The starting design is an antibody Fv that sits against an HMA domain-containing protein from Bacteroidota, covering several of its strands and the loops beside them.

Target sequence: MTPIIEIFQTNVDSESIAQTILTEINNLFPELVVNFDLEDCDRILRLVTPSYDFVPKVSAILVDSGYQCEVLPDDISY

Starting design: VH: EVQLVQSGAEVKKPGESLRISCKGSGYSFTPYWFSWVRQMPGKGLEWMGRILDNGSFTNYSPSFQGHVTLSADKSISTAYLQWSSLKASDTAIYYCAREERRSPPLDLSWGQGTLVTVSS VL: DIQMTQSPSSLSASVGDRVTITCRASQSVLLNVNWYQQKPGKAPKLLIYAADIRQSGVPSRFSGRLSGTDFTLTISSLQPEDFATYYCQQLFASPWTFGQGTKVEIK

Modelled complex:
């Protein structure tokens, strides 16, 4: 099965907060691969997932903790 | 897919300036990073830093901050690595790589490398 | 910076051998480790990403595993084209640091 890769724009700006969020996601969904790129201009969260069903669940974890988390489109239509 | 072509080998003396280039094929409407990696003779890979393809954002590894300058020109899909004053310890092969925001590293491309030799 | 300590620095092996290379992260990086193969005079080639996901076109004899902060690359049956230097890289936190490399040589 080909994994799905999604990225989210976030406003997470602390490495300690990022690590807390990543640990929570990993504890709840150990099958997901997650990391932040906090030096990226959009402070992106990357998600490697077997199913699109996990996308809203991951974003909800950030939103419920008080952070922005919106899927970024990575392609532009012609 | 995207191919990266780097400028040719350089032979320089300490204290000289140098700019090398990395040109990507095609145009992208979505942002991607040009990453730079140094490999000193007989040594491993060192991540130097990265710049967005439009030049608007740059990150440097602390080991290279202040020693090199990254720039980019989106109109020609080209990134640059520049030294204002080369040192003999800058002798290395310099690779560029396309780093997708979706999944760095990429399955796409590394450039072929540019050998920079700095000797008196 | 997160350090990636790779071992061994070199090893000698014969065609058909099982080869294991280890990379230890100085802190938790979860699954955020890539493995690369580099042949002399060539750019590195991605083999494994996200610790255990094989890149498209990479032979099934290459596999990745993790236990805590220890990451391993295994070549189950070494082939002549596998004599190269291998690098790990963490992508958990910038800067994206590499291990020192492991040179796999013919015995």
């Amino acid at each position: 099965m080909t994994p799905i890769i999604e990225i989210f724009q976030t406003n997470v700006d602390s490495e300690s907060i990022a690590q807390t969020i990543l640990t929570e996601i990993n504890n709840l969904f150990p099958e997901l691969v997650v990391n932040f790129d906090l030096e990226d201009c959009d402070r992106i969260l990357r998600l490697v997932t077997p199913s699109y069903d996990f996308v809203p669940k991951v974003s909800a974890i950030l939103v419920d903790s008080g952070y922005q988390c919106e899927v970024l489109p990575d392609d532009i239509s012609y | 897919e995207v191919q990266l072509v780097q400028s040719g080998a350089e032979v320089k003396k300490p204290g000289e300036s140098l700019r090398i280039s990395c040109k990507g094929s095609g145009y992208s409407f979505t942002p991607y990073w040009f990453s730079w990696v140094r490999q000193m003779p007989g040594k491993g890979l060192e991540w130097m830093g990265r710049i967005l393809d439009n030049g608007s954002f740059t990150n440097y590894s602390p080991s290279f901050q202040g020693h090199v300058t990254l720039s980019a020109d989106k109109s020609i899909s080209t990134a640059y690595l520049q030294w204002s004053s080369l040192k003999a310890s800058d002798t290395a092969i310099y690779y560029c790589a396309r780093e997708e925001r979706r999944s760095p590293p990429l399955d796409l491309s590394w450039g072929q490398g540019t050998l920079v030799t700095v000797s008196s | 910076d997160i350090q990636m300590t790779q071992s061994p620095s070199s090893l000698s092996a014969s065609v058909g051998d099982r080869v294991t290379i280890t990379c230890r992260a100085s802190q938790s990086v979860l699954l955020n480790v890539n493995w690369y193969q580099q042949k002399p005079g060539k750019a590195p080639k991605l083999l494994i990403y996200a610790a255990d996901i094989r890149q498209s076109g990479v032979p099934s004899r290459f596999s990745g595993r993790l236990s805590g902060t220890d990451f391993t690359l295994t070549i189950s049956s070494l082939q002549p084209e596998d004599f190269a230097t291998y690098y790990c890289q963490q992508l958990f936190a910038s800067p994206w640091t590499f291990g020192q490399g492991t040179k796999v040589e013919i015995k």

Binder residues are marked HC for the heavy chain or LC for the light chain, and numbering is sequential along each chain, with no antibody scheme applied. All structures and binding effects described here are computed, and none has been measured.

The heavy chain faces a strongly acidic surface. HC R50 forms a salt bridge with target D37, HC R101 with target D40 and D42, and HC R102 with target E6 and D74. The light chain meets more neutral ground, resting against target L22 and V33 and hydrogen bonding to target V34 and N35. Each variant is made from the best design so far, called the incumbent, and is compared with it.

The first replacement is HC R50->E in CDR-H2, where the arginine pairs with target D37. The variant ranks far worse than the starting design, and no reliable binding pose is found for it. The likely reason is that a carboxylate now faces another carboxylate, turning an attraction into a repulsion.

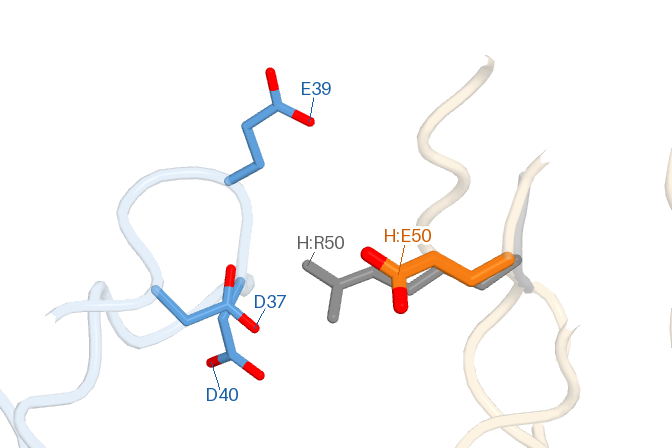
HC R50->E overlaid on the incumbent's pose near target D37, E39 and D40, with the old side chain in gray, the new one in orange and target residues in blue. These views use one predicted model apiece and draw its polar contacts as dashes; only those that persist from model to model count as bonds in the text.

HC R50->Y exchanges the same partner of target D37 for a neutral aromatic residue. Predicted binding is greatly reduced, and the Fv again cannot be placed with confidence. Tyrosine can donate a hydrogen bond but carries no charge, so the two results together suggest that losing the arginine is costly even without added repulsion.

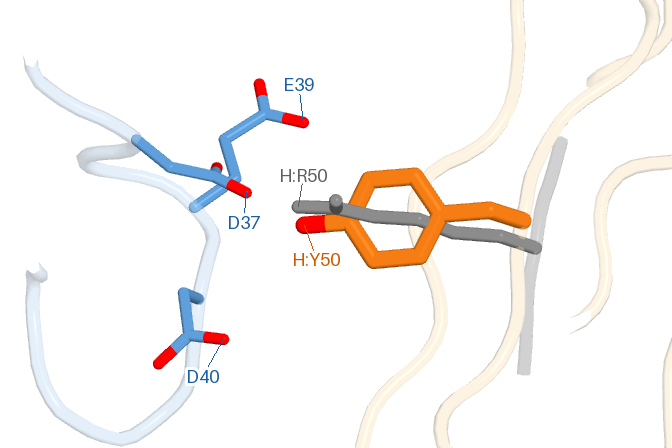
HC R50->Y overlaid on the incumbent's pose, beside target D37, E39 and D40.

HC R101->G lies in CDR-H3. This arginine bridges to target D40 and D42, leans on target I44, and hydrogen bonds through its backbone to target R46. The variant is predicted to bind far worse and has no dependable pose. Glycine removes both the charge and the packing surface, and it may also loosen the loop.

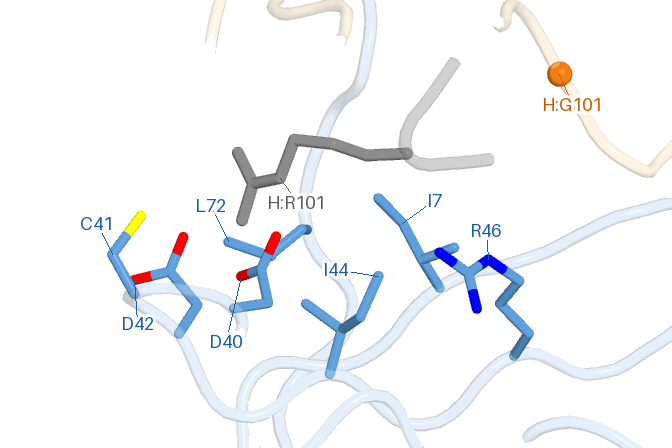
HC R101->G superimposed on the incumbent's pose, among target D40, D42, I44 and R46.

Its neighbor is changed in HC R102->E. The arginine forms salt bridges with target E6 and D74, and both touches target I5 and hydrogen bonds to its backbone. This variant ranks far worse, with no convincing complex. A glutamate between two acidic target residues would probably be repelled by both.

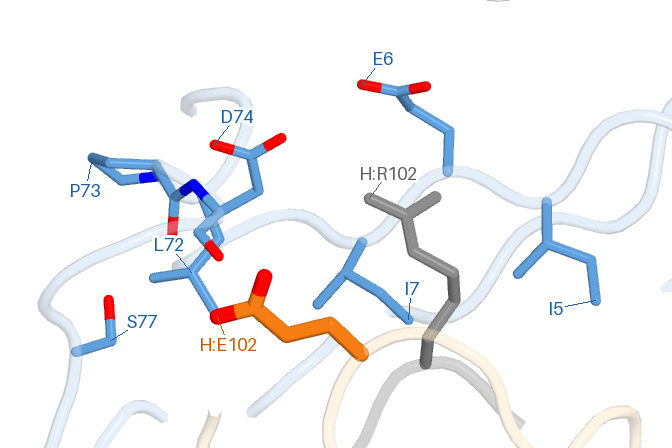
HC R102->E with target I5, E6, I7 and D74.

HC R101->S/LC L91->I alters both chains. The arginine is the partner of target D40 and D42, while the leucine, in CDR-L3, bonds through its backbone to target N35. Predicted binding is sharply reduced, and the pose is too uncertain to give contacts. The two effects cannot be separated, although the earlier glycine result suggests that losing HC R101 could be enough.

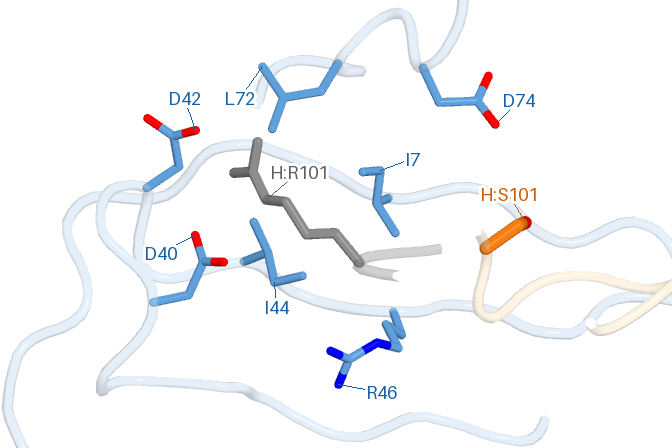
HC R101->S overlaid on the incumbent's pose, near target D40, D42, I44 and R46.

HC L52->F/HC N54->S changes two CDR-H2 residues. The leucine only grazes target C41, and the asparagine has no consistent partner. The variant ranks better and becomes the incumbent. HC F52 lies against target C41 and the terminal Y78, which HC S54 just brushes. Target Y78 also gains packing from HC F57, a hydrogen bond from HC R101, and another to its backbone from HC S56. Meanwhile HC T30 leaves target D75, and HC R102 loses its bond to target I5. The new ring plausibly helps seat the target's tail, but this variant cannot assign the gain to either replacement alone.

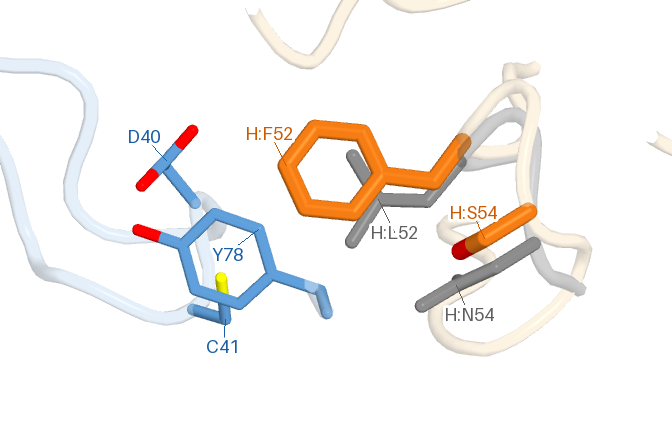
HC L52->F/HC N54->S with target D40, C41 and Y78.

In CDR-H1, HC P31->L replaces a proline that rests against target I76 and Y78. The variant is predicted to bind worse, so the proline stays. Leucine contacts target D75 instead, HC F52 and HC S56 lose their hold on target Y78, and HC W33 loses its hydrogen bond to target D40. The compact, rigid proline probably fits the arrangement around the tail better.

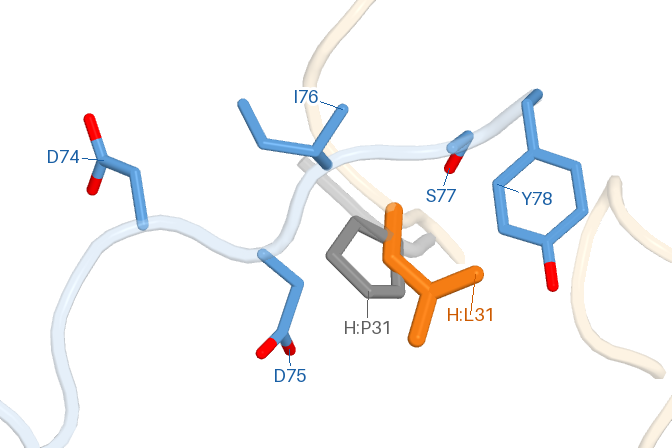
HC P31->L beside target D75, I76 and Y78.

LC A93->E changes a CDR-L3 alanine that makes only glancing contact with target E15, on a helix. Predicted binding is improved, and the replacement is carried forward. The glutamate lies against target E15, bringing two negative charges close together. That would ordinarily be unfavorable, and the contacts do not explain the gain.

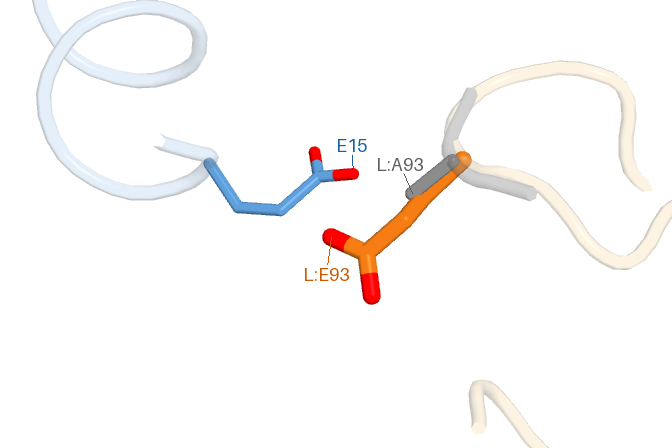
LC A93->E next to target E15.

HC R101->N returns to the arginine that engages target D40, D42, I44 and R46, and now Y78 as well. The variant ranks far worse and yields no trustworthy pose. Asparagine is polar but short and neutral, so, like glycine and serine, it presumably cannot stand in for a long cation reaching two aspartates.

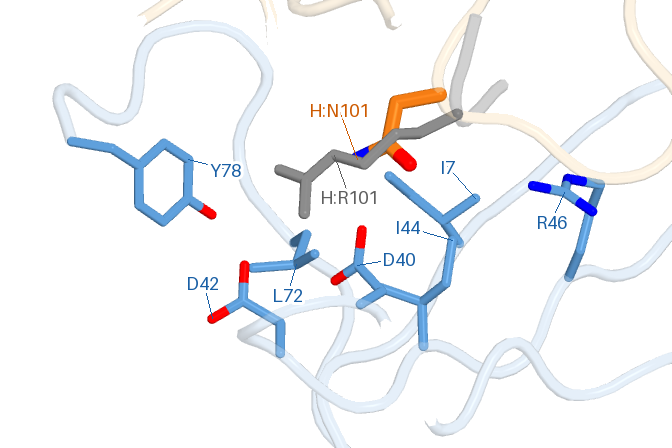
HC R101->N superimposed on the incumbent's pose, with target D40, D42, I44, R46 and Y78.

Further along CDR-H3, HC S103->D replaces a serine whose backbone hydrogen bonds to target R46. Predicted binding is greatly reduced, and the placement of the Fv becomes uncertain. Although target R46 is positive, the wider surface is acidic, including nearby target E6. An added negative charge may work against the loop's two arginines.

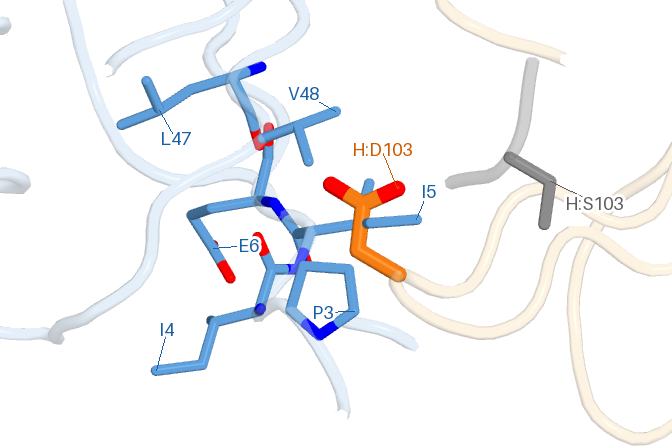
HC S103->D overlaid on the incumbent's pose, near target P3, I5, E6 and V48.

HC N59->Y changes a CDR-H2 asparagine that touches target E39 and hydrogen bonds to its backbone. The variant ranks far worse. Tyrosine keeps both interactions, HC R50 gains a salt bridge to target E39, and LC I53 reaches target P3. However, HC S56 and HC F57 lose their contacts with target Y78. The larger side chain may disturb the loop's grip on the tail, though the contacts only partly account for so large a drop.

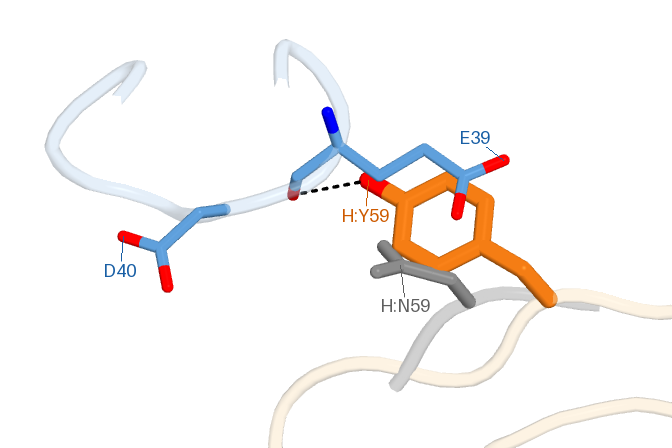
HC N59->Y with target E39 and D40.

LC L91->P replaces the CDR-L3 leucine whose backbone bonds to target N35. This variant is predicted to bind far better and takes over as the incumbent. Proline keeps that bond, and the backbone of LC F92 adds another to target N35. LC Y49 and LC I53 now settle against target P3, while LC S94 loses its hydrogen bond to target E39. Since the new contacts arise at other residues, proline probably acts indirectly, restricting the loop to a shape that seats the light chain well.

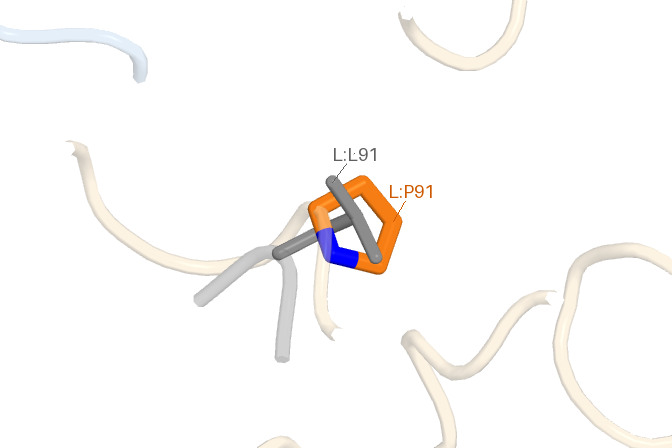
LC L91->P, with no target residue near enough to be drawn.

HC R102->E is applied to this new incumbent, in which the arginine pairs with target E6 and D74, touches target I7, and bonds to the backbone of target L72. It ranks far worse, again without a reliable pose. The light chain's gains evidently cannot offset a charge reversal between these acidic residues.

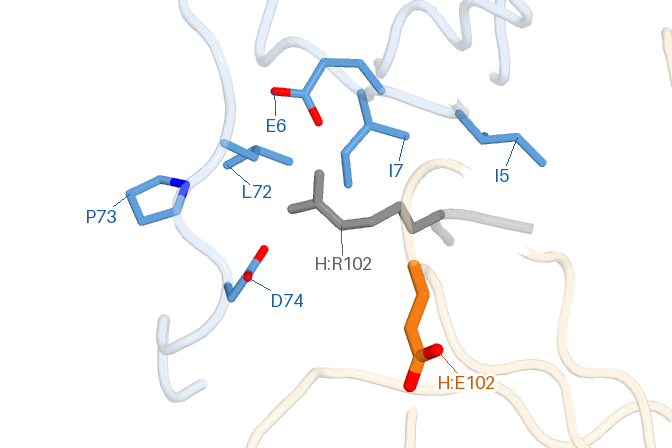
HC R102->E overlaid on the incumbent's pose, among target E6, I7, L72 and D74.

HC S103->G removes the side chain of the serine whose backbone bonds to target R46. Predicted binding is essentially unchanged, and the incumbent is retained. Glycine makes the same backbone bond, which suggests that the serine hydroxyl contributes little.

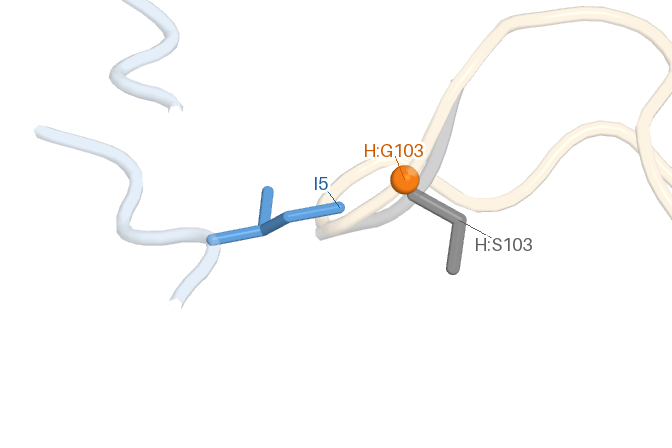
HC S103->G beside target I5.

HC F52->I puts a branched aliphatic side chain in place of the ring lying against target C41 and Y78. The variant ranks worse. Isoleucine has no lasting contact with the target, and HC P31, HC S56 and HC F57 all lose interactions with target Y78. A few earlier contacts return, including HC F29 with target I76, without making up the difference. This single replacement supports the idea that phenylalanine organizes the site for the tail in a way that leucine and isoleucine do not.

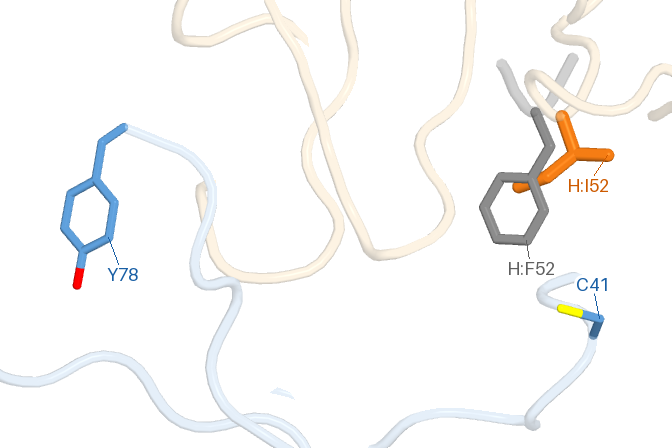
HC F52->I with target C41 and Y78.

HC S103->R puts a long, positive side chain on the residue that bonds through its backbone to target R46. The variant ranks about the same, so serine is kept. Arginine only skims target I5 and R46, and the backbone bond is no longer seen. With both glycine and arginine tolerated, the result for aspartate more likely reflects its negative charge than its size.

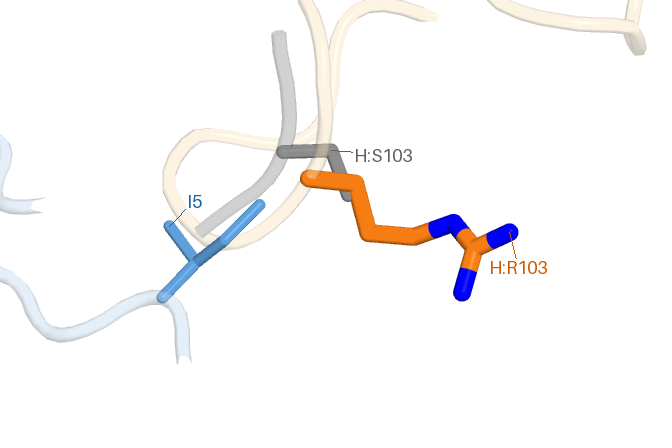
HC S103->R beside target I5.

HC R101->G is repeated on the current incumbent, where the arginine bridges target D40 and D42 and contacts target I44, R46 and Y78. Predicted binding is greatly reduced, and no credible pose emerges. The interface appears to depend on this side chain despite the improvements elsewhere.

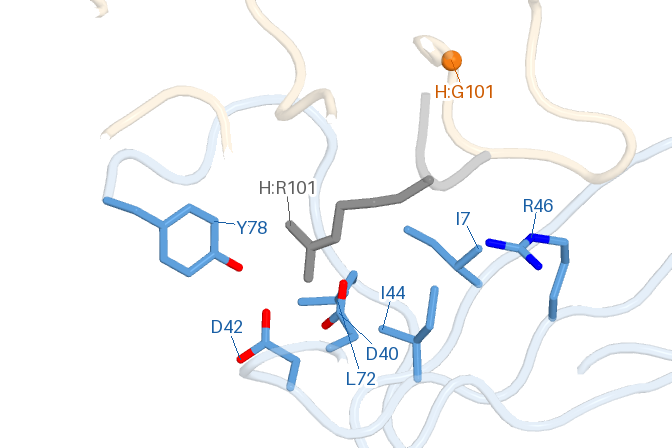
HC R101->G superimposed on the incumbent's pose, near target D40, D42, I44, R46 and Y78.

The best design overall carries HC L52->F/HC N54->S/LC L91->P/LC A93->E. It ranks far better than the starting design, and its interface is predicted with confidence.

Final design: VH: EVQLVQSGAEVKKPGESLRISCKGSGYSFTPYWFSWVRQMPGKGLEWMGRIFDSGSFTNYSPSFQGHVTLSADKSISTAYLQWSSLKASDTAIYYCAREERRSPPLDLSWGQGTLVTVSS VL: DIQMTQSPSSLSASVGDRVTITCRASQSVLLNVNWYQQKPGKAPKLLIYAADIRQSGVPSRFSGRLSGTDFTLTISSLQPEDFATYYCQQPFESPWTFGQGTKVEIK

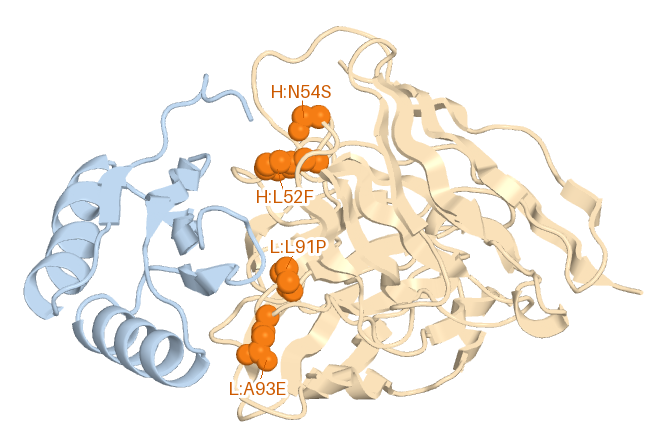
The whole final complex, with the target in pale blue, the binder in pale orange and the side chains that differ from the start as orange spheres.

Above all, the predictions favor a binder that meets this target's acidic residues with well-placed arginines: HC R50 for target D37, HC R101 for target D40 and D42, and HC R102 for target E6 and D74. Every variant lacking one of them ranks far worse. Around target Y78, they favor an aromatic ring at HC 52 and a compact proline at HC 31, supported by HC S56 and HC F57. Serine at HC 54 accompanies these, but its own contribution is untested.

On the light chain, the predictions favor proline at LC 91, with the CDR-L3 backbone bonded to target N35 and hydrophobic side chains covering target P3, L22 and V33. Glutamate at LC 93 is also favored, for no clear structural reason, so acidic residues have to be judged site by site. HC 103 accepts serine, glycine or arginine, and extra positive charge there brings no predicted gain. The replacements to avoid are those that remove any of the three key arginines, put an acid at HC 103 or a bulky tyrosine at HC 59, or loosen the modelled hold on the target's terminal tyrosine.